The target was a bacterial MmcQ-like protein.

Target sequence: MNPNTTLHKYLINLPAALLDYPFGDDIHVYKVEGKVFAIYFEDAKSKRLNLKCDPVLAEQLRMVFSEVTPGYHMNKKHWNTVDLTGNLPQSEVFKQIDHSYALIVKKLPKAVKQRLRIQHEGLAWLS

Starting nanobody, numbered sequentially along the chain: QVQLVETGGGLVQPGGSLRLSCTASGFTVSEVMMNWVRQAPGKGLEWLSGISKLSGSTYYADSVKGRFTISRDNAKNTLYLQMNSLQPDDTAVYFCAKTGFGVIDDRLKVSFDIWGQGTQVTVSS

Computed backbone of the complex, before any changes:
């Protein structure tokens, strides 16, 4: 999958998502309200995505999918790395993205969540 | 043993130029994001420049843009900083550093996980 077509569009179309390049074009950091929900890494041989995950689910995903490993450069209890060059279905990648995004939004202050709902039509699921 | 060693510092007159070198051992500079950082007397650390691993794209702080040029020589495993139009407020210890990062409290934290010893640059008439 070309990360600059489908994957990027999925990530950036999440409500209030912003893309940041703190290390140039090698690392894409996706944030909501200043908090990280995804980090995309690409080099000559690999494409990887760091995602936040509930710790119990994170262990389960690592047992089920060889493409899912402990978070690269992250807290390994709460973050996974997803290898995008393997055979993981796109729908599973999107489910894990949605999970990460939801965990981050859930922890935002109530006033911030309310502002996001007002600013982004159809965001009732953000509660 | 992972190590970074800076060379090329010294005393230079205002308006002068210096080229700093940073040689890495134990890892390959083209496989990581590399940076130049300085610390002026009595001040905190100031990031100056970075070079990306994949594209080799270069980035500069506003304070040095147009005067400093970062580059690397992959065959020599060496990072460079060409410094032109030096002024007294460029006086500092200059470090090369490898970028690391982490996420703490869901916020990105940039850190430099491997540092050189630093090289002194003094700009004085």
């Amino acid at each position: 999958m070309n990360p600059n077509t489908t994957l990027h569009k999925y990530l950036i179309n999440l409500p209030a998502a912003l893309l940041d390049y703190p290390f140039g074009d090698d690392i894409h950091v996706y944030k909501v309200e200043g908090k990280v929900f995804a980090i995309y890494f690409e080099d000559a041989k690999s494409k990887r995505l760091n995602l936040k995950c509930d710790p119990v689910l994170a262990e389960q995903l690592r047992m089920v999918f060889s493409e899912v490993t402990p978070g690269y450069h992250m807290n390994k209890k709460h973050w996974n790395t997803v290898d995008l060059t393997g055979n993981l279905p796109q729908s599973e990648v999107f489910k894990q993205i949605d999970h990460s995004y939801a965990l981050i939004v859930k922890k935002l202050p109530k006033a911030v969540k309310q502002r996001l709902r007002i600013q982004h039509e159809g965001l009732a699921w953000l509660s | 043993q992972v190590q970074l060693v800076e060379t090329g510092g010294g005393l230079v007159q205002p308006g002068g130029s210096l080229r700093l070198s940073c040689t890495a051992s134990g890892f390959t500079v083209s496989e990581v994001m590399m940076n130049w950082v300085r610390q002026a007397p009595g001040k905190g650390l100031e990031w100056l420049s970075g070079i990306s691993k994949l594209s080799g794209s270069t980035y500069y702080a506003d304070s040095v843009k147009g005067r400093f040029t970062i580059s690397r020589d992959n065959a020599k495993n060496t990072l460079y900083l060409q410094m032109n139009s030096l002024q007294p407020d460029d006086t500092a210890v200059y470090f090369c550093a490898k970028t690391g990062f982490g996420v703490i409290d869901d916020r990105l934290k940039v850190s430099f996980d491997i540092w050189g010893q630093g090289t002194q640059v003094t700009v004085s008439s």

All structures and effects on binding described here were predicted computationally, and none was measured.

## Trial 1: Asp105Pro

With Asp105Pro in CDR3, predicted affinity fell sharply, and the starting design remained the incumbent. Asp105 had formed a backbone hydrogen bond with target Lys35, whereas the variant could not be placed reliably on the target. Proline lacks an amide hydrogen and restricts the backbone, so it may have distorted the loop.

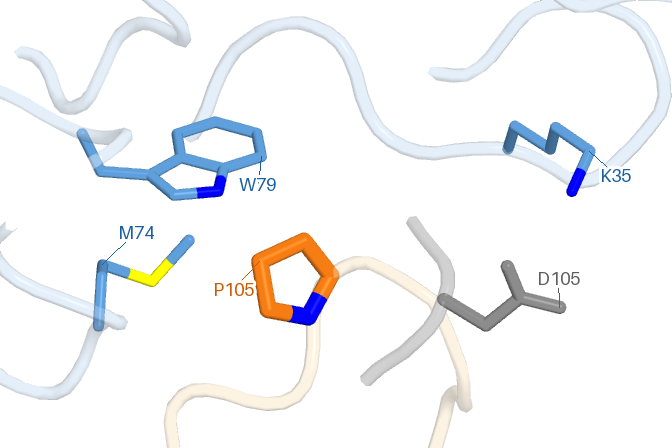
Asp105Pro overlaid on the incumbent's pose, with the old side chain in gray, the new one in orange and target Lys35, Met74 and Trp79 in blue. Throughout, dashed lines are the polar contacts of just the one model drawn; a bond that most other predictions lack is treated as absent in the text.

## Trial 2: Asp106Trp and Arg107Ser

The CDR3 mutations Asp106Trp and Arg107Ser made the modelled interaction much weaker. Asp106 had formed salt bridges with target Lys52 and Lys107, while Arg107 had hydrogen-bonded to the backbone of target Gly34. No dependable binding mode emerged. Removing an acid from beside these lysines was a plausible cause, although the trial did not separate the two mutations.

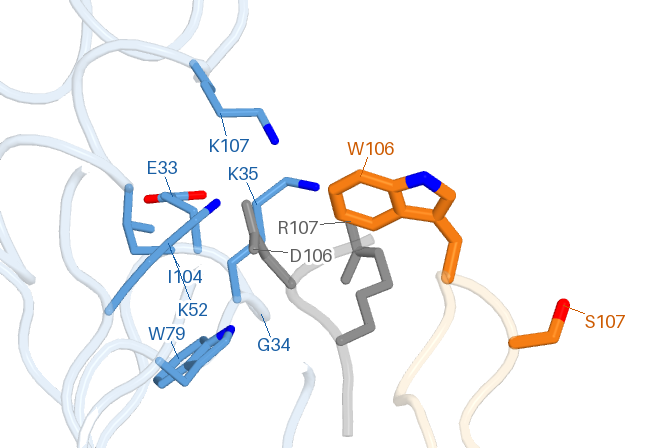
Asp106Trp and Arg107Ser overlaid on the incumbent's pose, with target Gly34, Lys35, Lys52 and Lys107.

## Trial 3: Met33Phe and Phe101Trp

Met33Phe in CDR1 and Phe101Trp in CDR3 greatly improved the modelled interface, and both were carried forward. Phe33 lay against target Phe23, as methionine had. Trp101 retained the contacts with target Phe23, Ile27, Ile39, Phe41 and His73 and added a backbone hydrogen bond with His73, while binder Asp105 lost its bond to target Lys35. The larger aromatic surfaces probably fitted this mostly nonpolar patch better, but neither mutation could be credited alone.

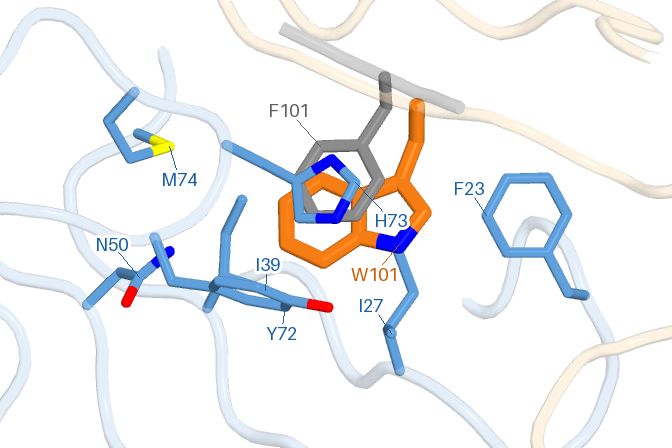
Phe101Trp among target Phe23, Ile27, Ile39, Tyr72 and His73.

## Trial 4: Gly100Asn

Gly100Asn in CDR3 raised predicted affinity and became part of the incumbent. Glycine had only grazed target Phe23, whereas asparagine formed a hydrogen bond with target His73. This extra polar link beside binder Trp101 may account for the gain.

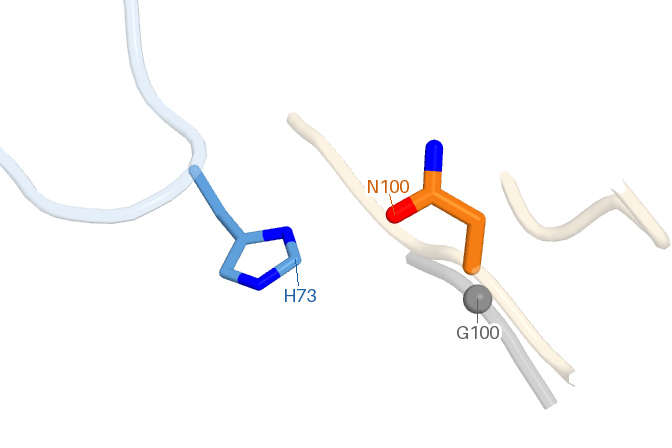
Gly100Asn beside target His73.

## Trial 5: Asp106Trp

The variant carrying Asp106Trp alone was predicted to bind far worse, and its position on the target was uncertain. Besides forming its salt bridges, Asp106 had rested against target Lys35, Lys52 and Ile104 and paired backbone to backbone with target Val36. A bulky, neutral indole presumably suited this positively charged site poorly. A large loss thus did not require the Arg107Ser mutation of trial 2.

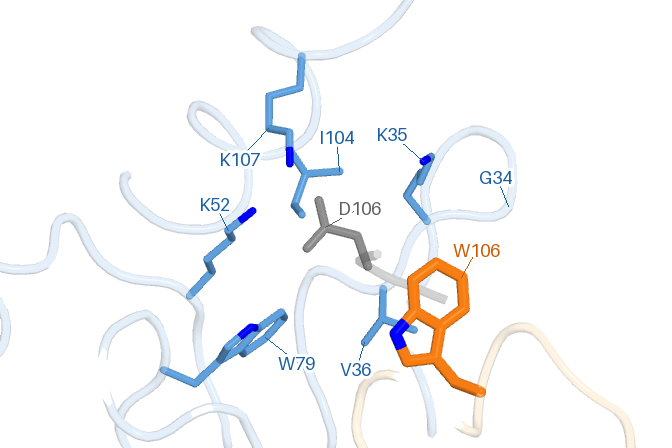
Asp106Trp overlaid on the incumbent's pose, with target Lys35, Val36, Lys52, Ile104 and Lys107.

## Trial 6: Trp101Arg and Arg107Lys

When Trp101Arg and Arg107Lys were introduced into CDR3, the modelled interface deteriorated severely, leaving no trustworthy pose. Trp101 had occupied the patch around target Phe23, Ile27 and Ile39, and Arg107 had contacted target Gly34 and Lys35. Placing a charge among nonpolar residues seemed more disruptive than exchanging one basic residue for another, though neither mutation was tested singly.

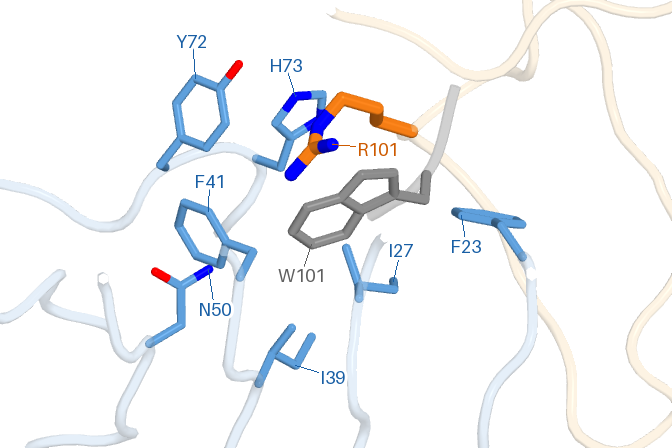
Trp101Arg overlaid on the incumbent's pose, with target Phe23, Ile27, Ile39, Phe41 and His73.

## Trial 7: Phe33Lys

Phe33Lys in CDR1 lowered predicted affinity. Lysine still touched target Phe23, so the difference probably lay in the quality of the contact. A flexible chain with a charged tip may have covered the target ring less well than phenylalanine did.

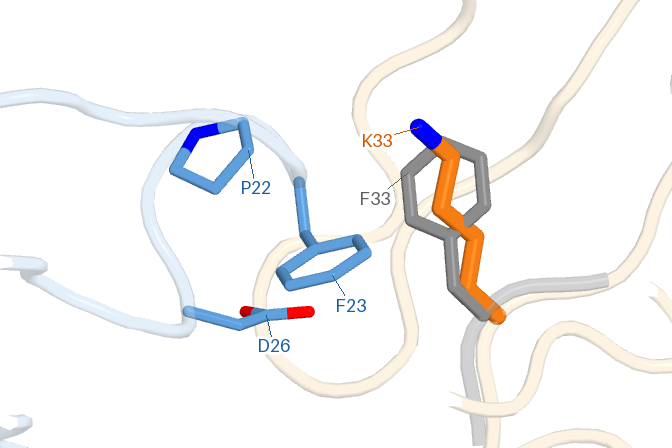
Phe33Lys near target Pro22, Phe23 and Asp26.

## Trial 8: Trp101Met

After Trp101Met in CDR3, the modelled interaction became far weaker. The variant could not be positioned with confidence, so its contacts were unknown. Methionine is hydrophobic but lacks the broad, rigid ring that had reached from target Phe23 to His73, suggesting that nonpolar character alone was insufficient.

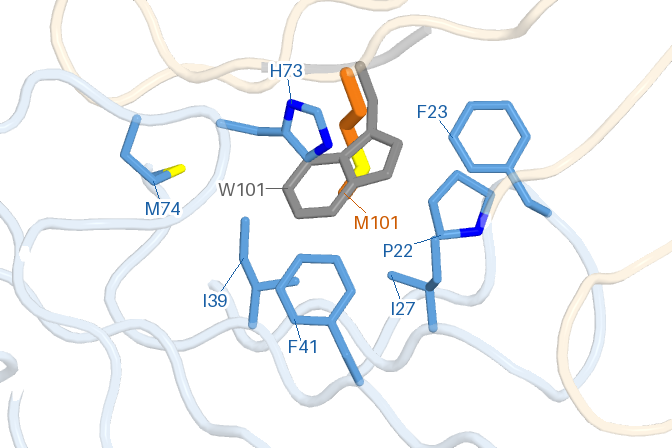
Trp101Met with target Phe23, Ile27, Ile39, Phe41 and His73.

## Trial 9: Trp101Tyr

The Trp101Tyr variant was predicted to bind worse than the incumbent. Tyrosine preserved the packing with target Phe23, Ile27 and His73, along with the backbone hydrogen bond to His73, but no longer reached target Ile39 or Phe41. Its smaller, more polar ring appeared to fill the site only partly.

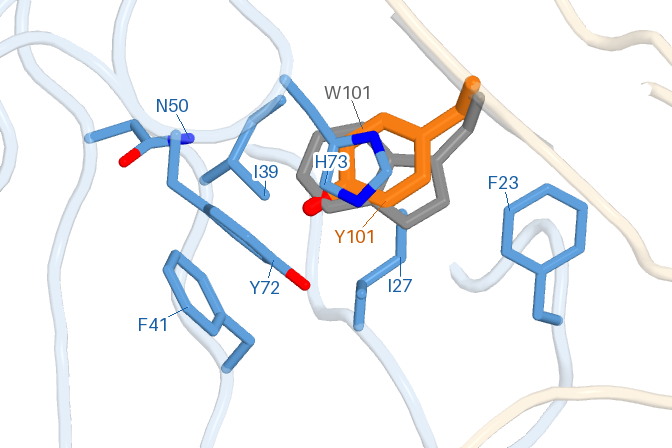
Trp101Tyr with target Phe23, Ile27, Ile39, Phe41 and His73.

## Trial 10: Leu54Tyr and Asn100Ser

Combining Leu54Tyr in CDR2 with Asn100Ser in CDR3 weakened the modelled interaction. Leu54 had leaned on target Glu42, whereas Tyr54 met target Asp43 and Ala44 and made a backbone hydrogen bond with Asp26. Neighbouring CDR2 hydrogen bonds were rearranged, and binder Lys53 came near the similarly charged target Arg48. Ser100 lost the bond to target His73, and binder Trp101 lost contact with target Ile27. Either mutation could have been responsible.

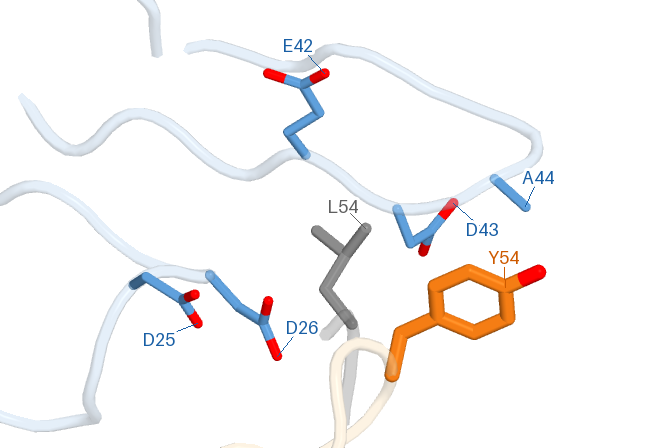
Leu54Tyr beside target Asp26, Glu42, Asp43 and Ala44.

## Trial 11: Phe33Met and Trp101Phe

Phe33Met and Trp101Phe restored two starting residues, and predicted affinity fell steeply. Met33 still touched target Phe23. Phe101 kept target Ile27, Phe41 and His73 but lost Phe23, Ile39 and the backbone hydrogen bond to His73. A new bond between binder Ser57 and target Asp25 evidently did not compensate, and the result agreed with trial 3.

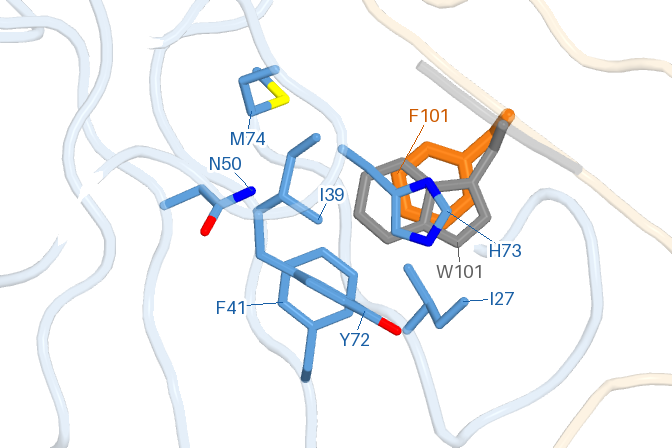
Trp101Phe with target Ile27, Ile39, Phe41 and His73.

## Trial 12: Val32Thr

Val32Thr in CDR1 left predicted affinity essentially unchanged and was not retained. Valine had only brushed target Asp26, and the similarly sized threonine made no persistent contact, as might be expected at the edge of an interface.

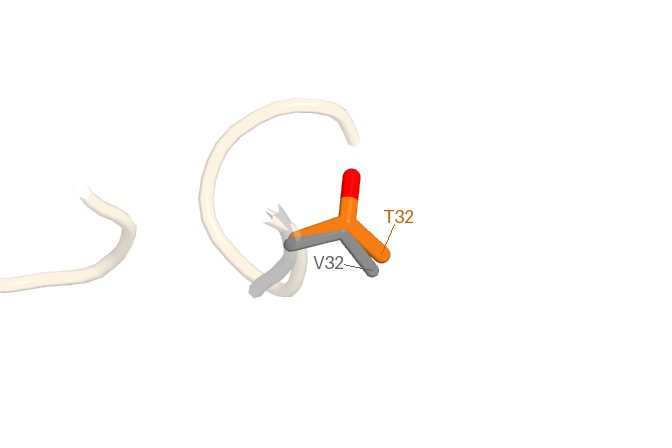
Val32Thr, with no target residue near enough to be drawn.

## Trial 13: Val103Gln

With Val103Gln in CDR3, the modelled interface deteriorated markedly. Valine had sat against target Val36 and Met74, whereas glutamine contacted Met74 and Trp79. This exchange alone did not explain the size of the loss, but a longer side chain ending in a polar amide may have been costly on so hydrophobic a surface.

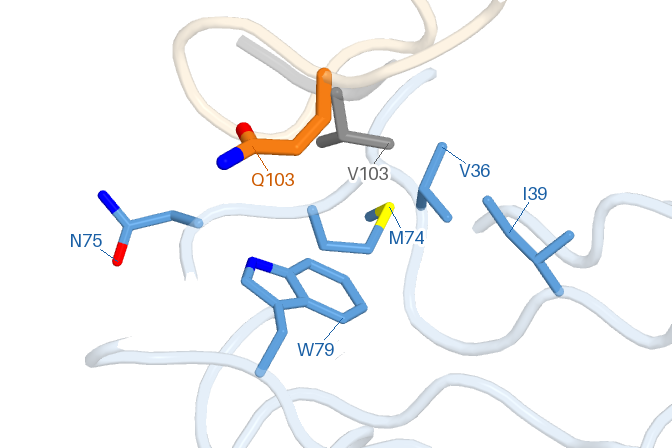
Val103Gln among target Val36, Met74 and Trp79.

## Trial 14: Lys53Arg and Trp101Ala

A variant with Lys53Arg in CDR2 and Trp101Ala in CDR3 was predicted to bind much worse and had no well-defined placement. Lys53 had hydrogen-bonded with target Asp26 and the backbone of Glu42. Arginine conserved its charge, whereas alanine removed the entire indole at position 101. The earlier replacements of Trp101 made this truncation the likelier cause, without isolating it.

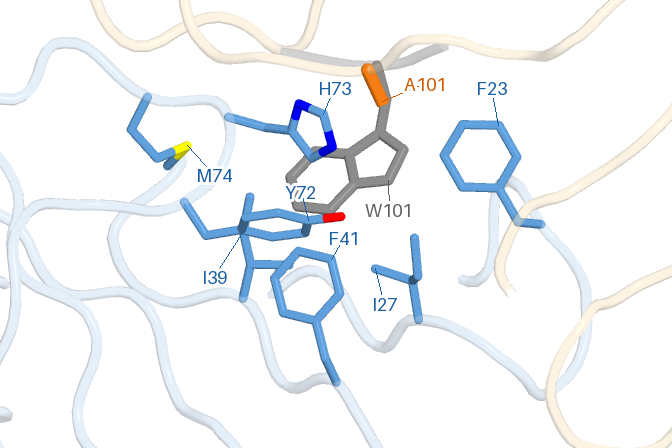
Trp101Ala with target Phe23, Ile27, Ile39, Phe41 and His73.

## Trial 15: Leu54Glu and Gly102Glu

Leu54Glu in CDR2 and Gly102Glu in CDR3 strengthened the modelled interaction, and both entered the incumbent. Position 54 exchanged its contact with target Glu42 for packing against Asp43 and a hydrogen bond to the backbone of Ala44. Glu102, like glycine, scarcely reached target His73. Elsewhere, binder Phe33 gained contacts with target Gly24 and Asp26, binder Ser52 bonded to Asp26, and binder Asn100 lost its bond to His73.

Charge complementarity was an unlikely explanation at position 54, since the nearby target residues were acidic. A closer seating of CDR1 and CDR2 may have mattered more, although each mutation's share remained unknown.

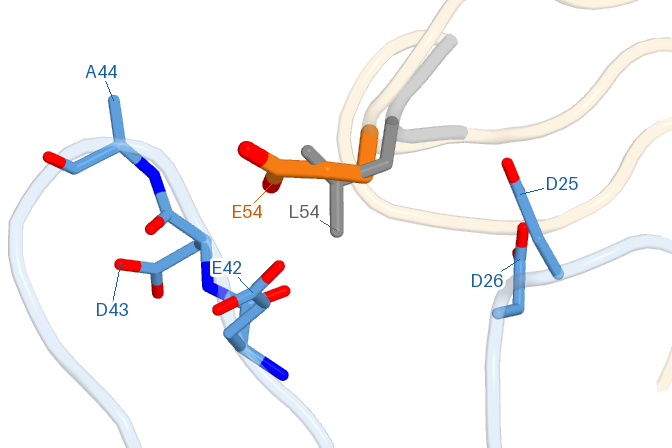
Leu54Glu beside target Asp26, Glu42, Asp43 and Ala44.

## Trial 16: Phe33Met and Trp101Tyr

Pairing Phe33Met in CDR1 with Trp101Tyr in CDR3 caused a large fall in predicted affinity. Met33 kept target Phe23 but lost Gly24 and Asp26. Tyr101 kept target Ile27 and His73 but lost Phe23, Ile39, Tyr72 and the backbone hydrogen bond to His73. Reduced packing at both positions apparently outweighed new backbone hydrogen bonds linking binder Glu54 and Ser55 with target Asp26.

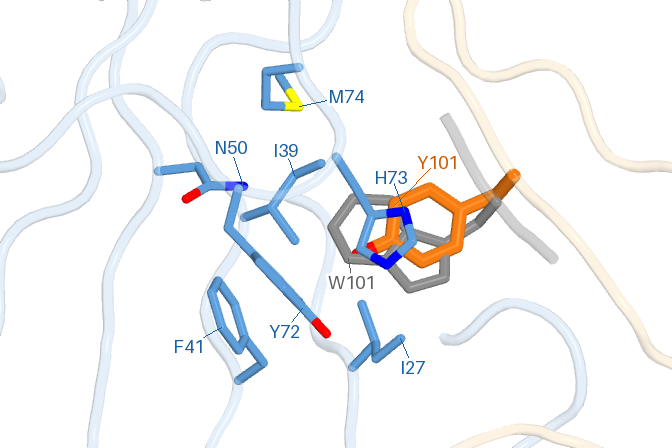
Trp101Tyr with target Ile27, Ile39, Tyr72 and His73.

## Trial 17: Phe33Leu and Ser52Tyr

On introduction of Phe33Leu in CDR1 and Ser52Tyr in CDR2, the modelled interface deteriorated greatly, and the incumbent was kept. Leu33 touched only target Phe23. Tyr52 lay against target Asp26 and Ile27, replacing serine's hydrogen bonds to Asp25 and Asp26, and binder Lys53 and Ser55 also lost bonds to these aspartates. The bulky ring may have displaced CDR2 from the acidic loop, but its effect could not be separated from that of Leu33.

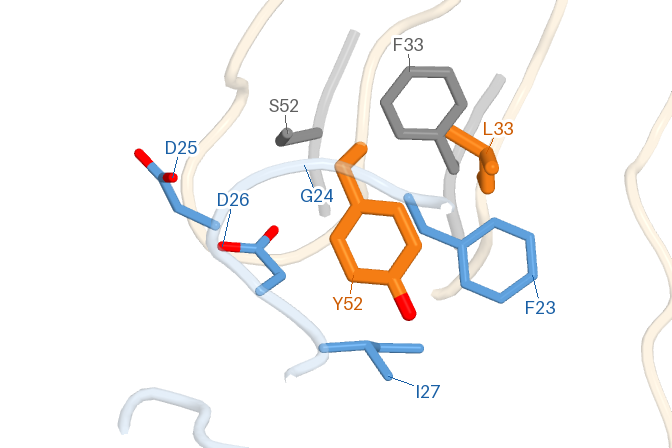
Ser52Tyr and Phe33Leu with target Phe23, Gly24, Asp25, Asp26 and Ile27.

## Final design and target preferences

The best design was that of trial 15. It carried Met33Phe, Leu54Glu, Gly100Asn, Phe101Trp and Gly102Glu, had a confidently modelled interface and was predicted to bind far better than the starting nanobody.

Final sequence: QVQLVETGGGLVQPGGSLRLSCTASGFTVSEVFMNWVRQAPGKGLEWLSGISKESGSTYYADSVKGRFTISRDNAKNTLYLQMNSLQPDDTAVYFCAKTNWEVIDDRLKVSFDIWGQGTQVTVSS

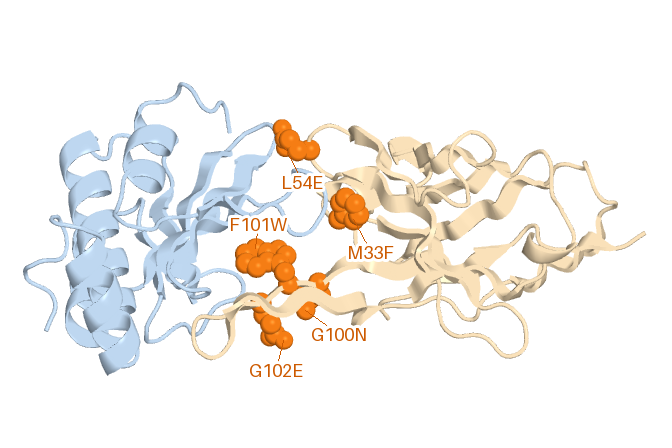
The final complex, with the target in pale blue, the binder in pale orange and side chains that differ from the start as orange spheres.

The predictions favored an aromatic core, with binder Trp101 against target Phe23, Ile27, Ile39, Tyr72 and His73, and binder Phe33 against target Phe23, Gly24 and Asp26. They also favored a compact, nonpolar Val103 on target Val36, Met74 and Trp79, and an acidic Asp106 paired with target Lys52. In CDR2, the small polar Ser52 and Ser55 supplied hydrogen bonds to the target's Asp25–Asp26 loop. Binder Glu54 and Glu102 were supported only as a pair, and Asn100 helped when introduced, although its hydrogen bond did not persist. Position 32 tolerated threonine.

The predictions disfavored a smaller side chain at binder position 101, lysine at 33, glutamine at 103, proline at 105 and tryptophan at 106. On the less direct evidence of paired mutations, they also argued against a positive charge at 101 and a bulky ring at 52.